Designing a minibinder against an SH2 domain-containing protein

The target was an SH2 domain-containing protein, possibly represented here by just one of its domains.

Target sequence: VYLNLYPETMSSKNRISDHFIDADIYRKPWYAGGCDRKTADDALFRLNKDGAFMVRKSSGHDAQQPYTLVVFYNGRVYNIPIRYIPSTQQYALGREKKGEEHFSSISKIIENHQRNPLVLIDSQSNAKEATKLCYPVKP

Starting minibinder, 79 residues: DDSDEATAYKTMFVKDPSGKEYWVAIDSNNEVQLVYDVAEGKPVYKDAKILKLTKDSLVLEVTDKKGKKEILYLKRLKQ

Predicted structure:
Amino acid sequence: VYLNLYPETMSSKNRISDHFIDADIYRKPWYAGGCDRKTADDALFRLNKDGAFMVRKSSGHDAQQPYTLVVFYNGRVYNIPIRYIPSTQQYALGREKKGEEHFSSISKIIENHQRNPLVLIDSQSNAKEATKLCYPVKP
Amino acid sequence: DDSDEATAYKTMFVKDPSGKEYWVAIDSNNEVQLVYDVAEGKPVYKDAKILKLTKDSLVLEVTDKKGKKEILYLKRLKQ
């Protein structure tokens, strides 16, 4: 059989895991990694600053929802999925909607919404709020 | 467990004749989802409807919390 001496080939298999498409996030002040939901929520409640945010790994095992954006606004913490779109290798924020914006990396989602308000939808009150991502938090 | 909703609507950065600046979030059906007052850093108006949308301008009929309607004549700003 062919030689089994393809280090790049073995490295290619590691790329299939998709966990590191945006390798830059590990150094970001807003990336909390595998921090669970309760820890993230509690940290943002304790800080109590509108626009405080972080990104954590999602608790679910859905490869198309690898991360969660956690945002504090007006006394509430929002846990918002970051979706991965395999066909275009892009990310989108929240539940799928027509006309939604797609981004090439998670960092670009965060950078965009540090400058442009993110629309938040309270499912219980149907109120729509908006905030920029102002204060990165790592618990 | 991630049950909340947020979305990145298309947004337009606009100003009225007095120079007051807004972000306007619009869905794919051209329905206004939010009008955001930049200086106050918060949403305003409970409802808004597009009356005219061009490359450079946006005319909205907005409804305040008391139900009063008015027409905003807005010009698009570059981001």

The site on the target included strands carrying hydrophobic residues such as Ile80, Val119 and Ile121, beside a highly charged loop running from Gly94 to Glu101. All structures and changes in binding came from computation, not measurement. Each mutant was made from the best design so far, called the reference, and compared with it.

1. With E5I/T7I/Y36L applied, predicted binding stayed about the same. On the binder's first strand, Ile5 gave up a salt bridge to target Arg95 but added packing against Ser123, while Ile7 reached target Ile121. Leu36, on the fourth strand, kept the tyrosine's partners. Extra packing may have offset the lost charge pair, and the starting design remained the reference.

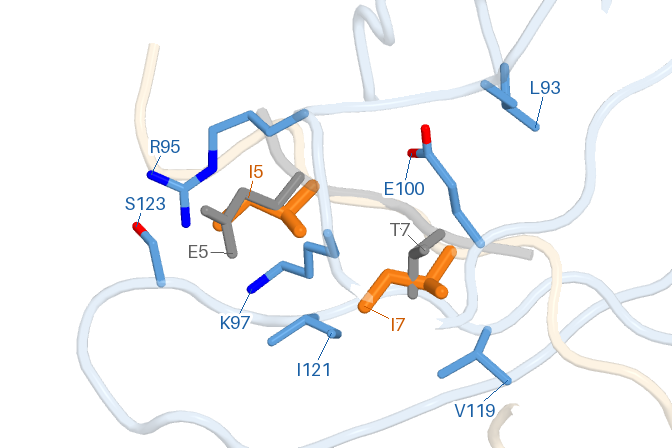
E5I and T7I are shown with old side chains in gray, new ones in orange and target residues, including Arg95 and Ile121, in blue. The close-ups each come from a single predicted structure, whose polar contacts are dashed; the discussion ignores those that don't recur across predictions.

2. T7I alone was predicted to be detrimental to binding. Thr7 had rested against target Lys97 and shared a backbone hydrogen bond with Val119. The mutant could not be placed reliably on the target, leaving no contacts to explain the decline, and it was dropped.

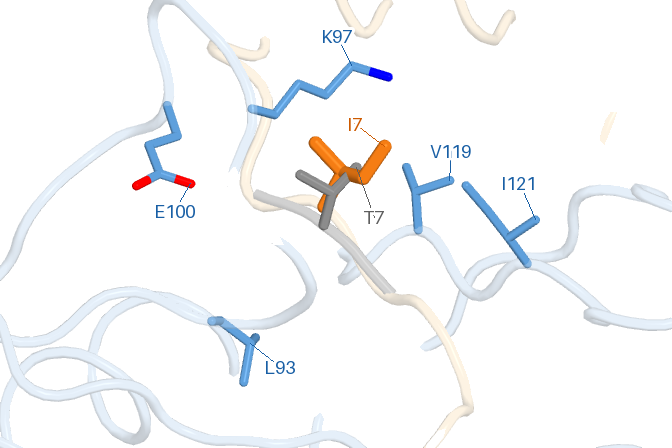
T7I is shown near target Lys97, Val119 and Ile121.

3. The S3G/W23Y/S28G mutant bound better in the prediction and became the reference. Tyr23, on the third strand, kept the tryptophan's contact with target Pro117 and added a hydrogen bond to the Arg115 backbone. In the binder's loops, Gly3 switched its backbone bond from target Arg95 to Ser123, and Gly28 bonded to the backbone of target Lys98, which serine had only grazed. Glycine's flexibility may have helped, but no replacement was tested alone.

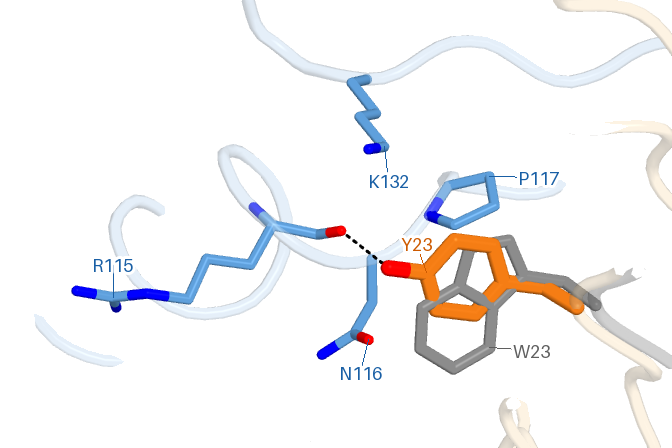
W23Y is shown beside target Arg115, Pro117 and Lys132.

4. The Y9W mutant's computed affinity seemed about equal to the reference's. Binder loop residue Tyr9 had touched target Val119, and the larger tryptophan also reached Lys97. That extra contact apparently added little, so tyrosine stayed.

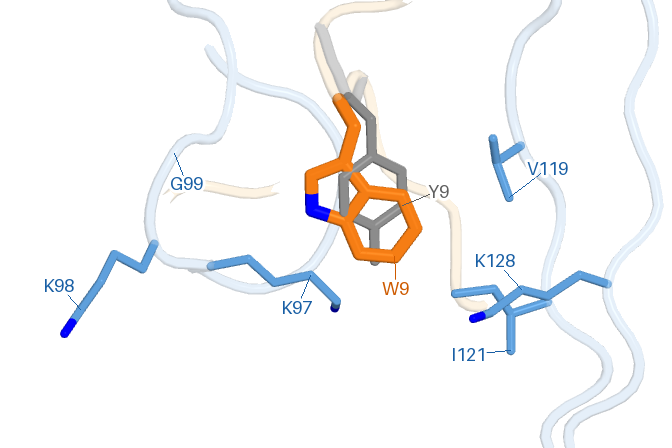
Y9W is shown with target Lys97 and Val119.

5. E5D was expected to raise affinity, and it was carried forward. Asp5 preserved the glutamate's first-strand contacts with target Arg95 and Ile121 and added a salt bridge to Lys97. Nearby, binder Thr7 gained a hydrogen bond to the same lysine. The shorter side chain probably placed its negative charge better against this loop.

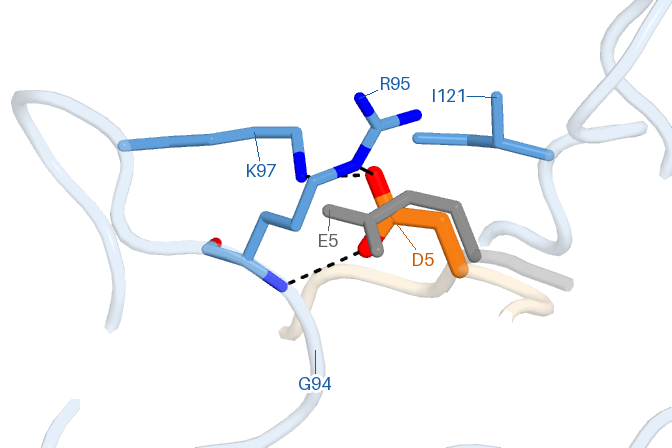
E5D is shown among target Arg95, Lys97 and Ile121.

6. With D5V/T7W/L34D applied, modelled binding weakened greatly, and the mutant was discarded. No dependable bound arrangement emerged. Valine could not keep Asp5's salt bridge to target Lys97, and tryptophan may have crowded the first strand. On the fourth strand, Asp34 put a charge where leucine had met target Val119 and Ala130. Any of these could have contributed.

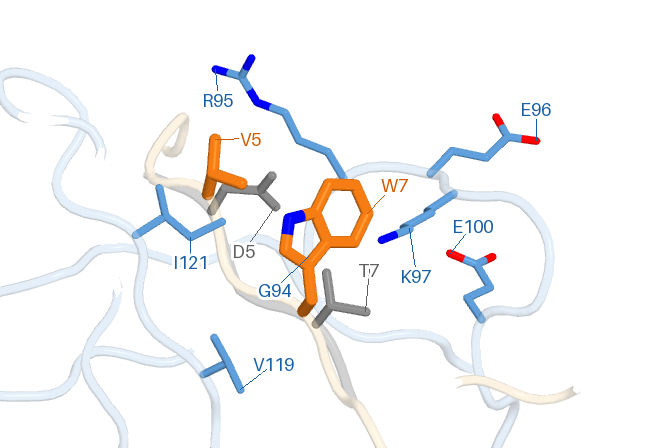
D5V and T7W are shown near target Arg95, Lys97 and Val119.

7. T7I/A25Y was predicted to be highly detrimental and was not kept. Ile7 traded threonine's contacts with target Lys97 and Glu100 for packing against Val119, Ile121 and Lys128. On the third strand, where alanine had scarcely reached the target, Tyr25 met Val119 and bonded to the Pro117 backbone. However, binder Ala6 and Ala8 lost packing, so the new contacts may have come at their neighbors' expense.

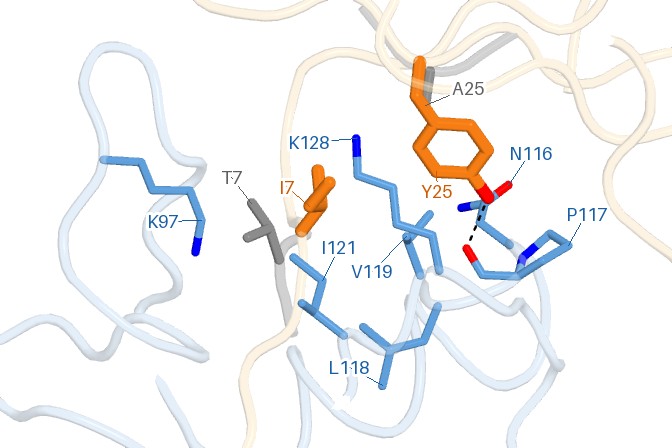
T7I and A25Y are shown with target Pro117, Val119 and Ile121.

8. The G28L/L34E/P43K mutant bound far worse in the model, leaving the reference unchanged. Leu28 moved its loop's backbone bond from target Lys98 to Gly99. Glu34 exchanged hydrophobic contact with target Val119 and Ala130 for a salt bridge to Lys128. On the fifth strand, Lys43 lost proline's hold on target Glu129 and Ala130. The new charge pair apparently could not make up for the lost packing.

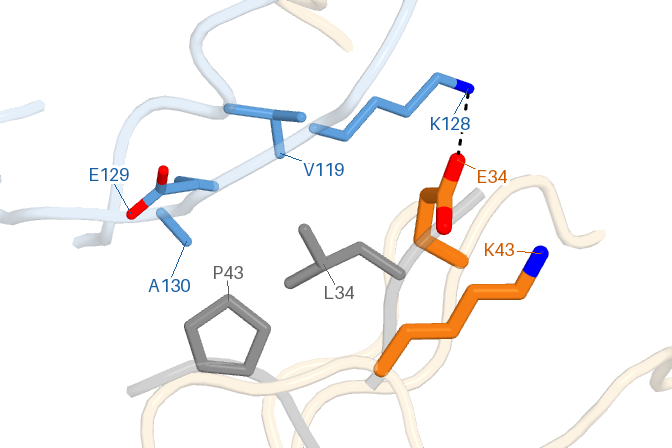
L34E and P43K are shown beside target Val119, Lys128, Glu129 and Ala130.

9. The D1E/D5L/G28E mutant's predicted affinity appeared much lower, and it was set aside. At the binder's tip, Glu1 lost aspartate's salt bridge to target Arg56. Leu5 kept its packing but lost the bridge to target Lys97, which Glu28 took up while surrendering glycine's backbone bond to Lys98. Pairing with that lysine from elsewhere may have been a poor substitute.

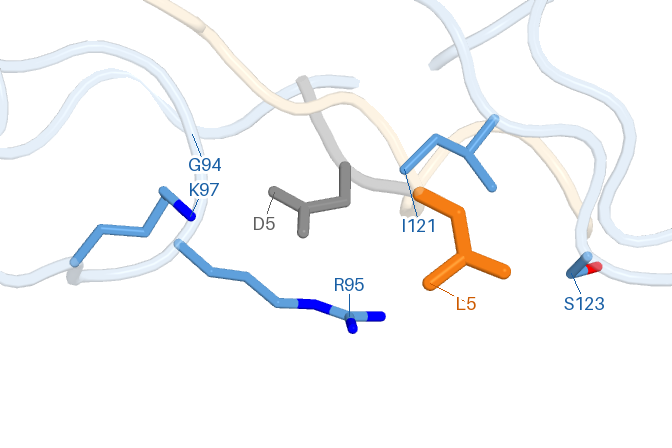
D5L is shown among target Arg95, Lys97 and Ile121.

10. D4E/K10Q/T11H was expected to lower affinity sharply and was rejected. In the opening loop, Asp4 had formed a salt bridge with target Arg76 and hydrogen bonds with Asn79. The longer Glu4 lost these and paired with target Arg37. Binder loop positions 10 and 11 made only glancing contact before and after, which made position 4 the likeliest cause, though it was not isolated.

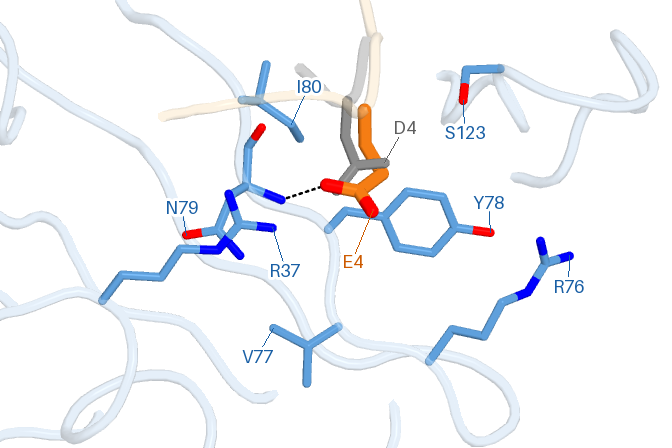
D4E is shown with target Arg37, Arg76 and Asn79.

11. With T7I/P43I applied, predicted binding strengthened, giving a new reference. Ile7 left target Lys97 and Glu100 for the hydrophobic Val119 and Ile121, while Ile43 kept proline's fifth-strand contacts and added target Lys128. Binder Asp4 gained hydrogen bonds to target Ser123 but approached the negatively charged Asp122. Much of this had also happened in mutant 7, so Ile43, alone or together with Ile7, may have made the difference.

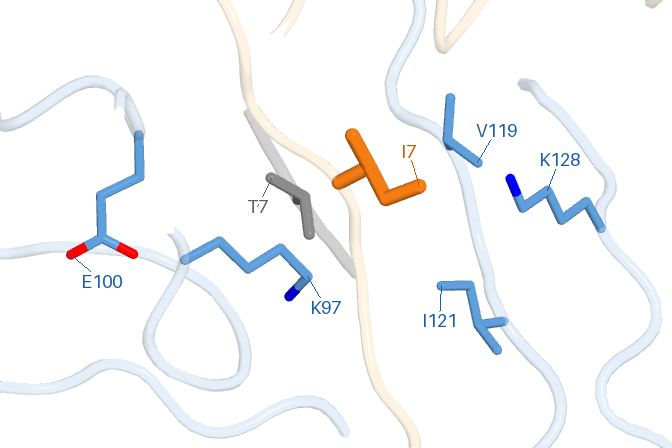
T7I is shown near target Val119, Ile121 and Lys128.

12. I7T/A8L/V14L was computed to be very harmful to binding, so the reference stood. Just past the first strand, Leu8 lay against target Glu101, Phe103 and His113 but lost alanine's backbone bond to Glu101. Thr7 kept isoleucine's partners, and position 14, on the second strand, had no lasting target contact either way. The lost backbone bond was a plausible cause.

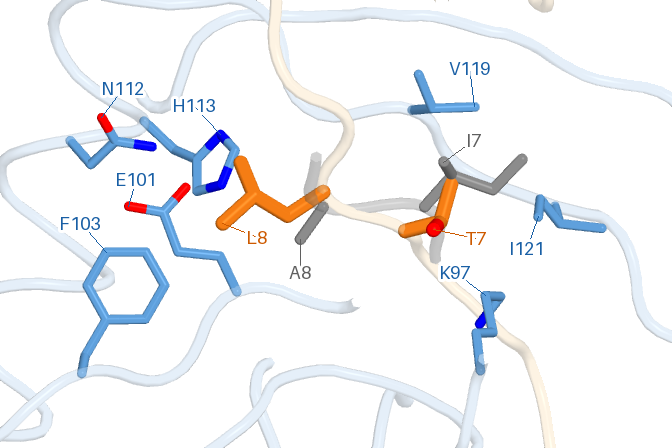
I7T and A8L are shown with target Glu101, Phe103, His113 and Val119.

13. The D4E/D5L/Y9F mutant bound far worse, by prediction, and was dropped. Its position on the target was too uncertain to reveal new contacts. The replacements altered Asp4, which had bonded to target Asn79 and Ser123, removed Asp5's charge beside target Lys97, and took the hydroxyl from Tyr9, which had bonded to target Lys98. Mutants 9 and 10 cast suspicion on the loss of the aspartates.

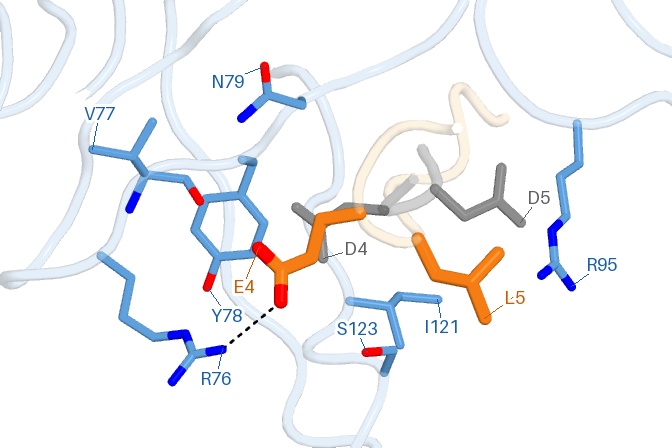
D4E and D5L are shown near target Arg76, Asn79 and Arg95.

14. The G3S/A8L/G28S mutant's modelled affinity looked much lower, and it was not retained. The binder shifted on the target. Ser3 bonded to target Gln65 where glycine had engaged Arg95, and Ser28 lost the bond to target Lys98. Leu8 settled among target Ile80, Leu93 and Leu120, again without its backbone bond to Glu101. These binder loops may have needed small residues to seat their backbones.

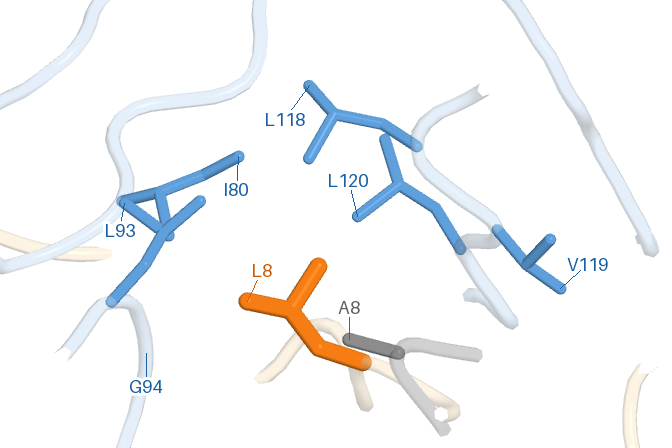
A8L is shown near target Ile80, Leu93 and Leu120, with the old binder laid onto the new pose.

15. Y9F/A25Y/L34A was expected to raise affinity, and all three replacements were kept. Phe9 lost the hydrogen bond to target Lys98 but still lay along that loop. Tyr25 reached target Val119 and the Pro117 backbone, where alanine had made no steady contact, while Ala34 released Pro117 and kept Val119. Since Tyr25 had also appeared in the unfavorable mutant 7, shrinking residue 34 may have made room for it, though other differences could have mattered.

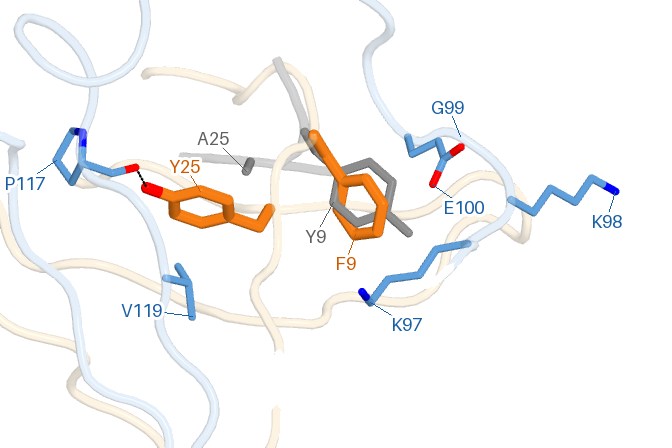
Y9F and A25Y are shown with target Lys97, Gly99, Pro117 and Val119.

16. With A6I/K10Y applied, computed binding weakened greatly, and neither replacement was kept. On the first strand, Ile6 added target Leu93 to alanine's contacts with Ile80 and Leu118. In the following loop, Tyr10 lost lysine's contact with target Glu101, and binder Ala8 lost both its packing against Leu93 and its backbone bond to Glu101. Either replacement may have displaced that loop.

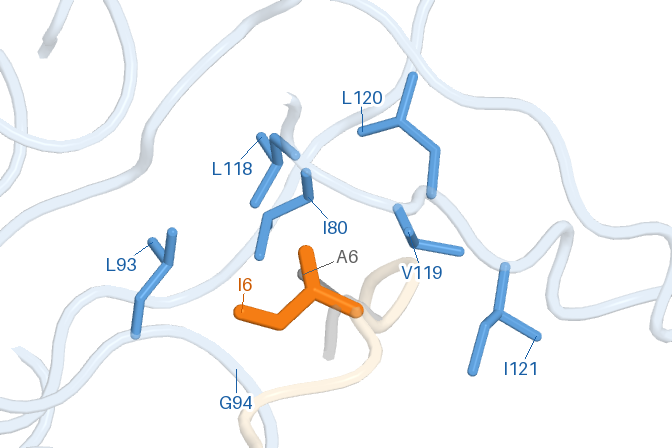
A6I is shown among target Ile80, Leu93 and Leu118.

The best design overall was mutant 15, predicted to bind far better than the start and with a confidently modelled interface. It carried S3G/E5D/T7I/Y9F/W23Y/A25Y/S28G/L34A/P43I.

Final sequence: DDGDDAIAFKTMFVKDPSGKEYYVYIDGNNEVQAVYDVAEGKIVYKDAKILKLTKDSLVLEVTDKKGKKEILYLKRLKQ

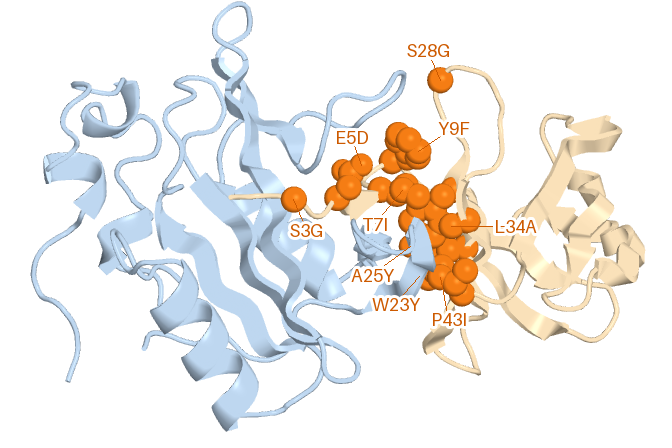
The final complex is shown with the target in pale blue, the binder in pale orange and side chains that differ from the start as orange spheres.

The predictions favored a binder whose residues 4 to 8 formed backbone hydrogen bonds with target Asn79, Ile121, Val119 and Glu101. Short acidic side chains suited positions 4 and 5, facing target Arg76 and Lys97. Alanine suited positions 6 and 8, an aromatic ring served at 9, and glycine fitted the loops at 3 and 28.

Around that core, the favored design covered target Pro117, Val119 and Ala130 with tyrosines at 23, 25 and 36, alanine at 34 and isoleucines at 7 and 43. Context mattered: Ile7 was unfavorable alone and entered the reference only with Ile43, while Tyr25 entered only with Phe9 and Ala34.

The predictions argued against lengthening Asp4, making position 5 hydrophobic in place of aspartate, enlarging positions 6, 8 or 28, and putting charge at 34 or 43, although all these warnings came from combined replacements. Added packing or a new salt bridge was generally a poor trade when an existing backbone hydrogen bond was lost.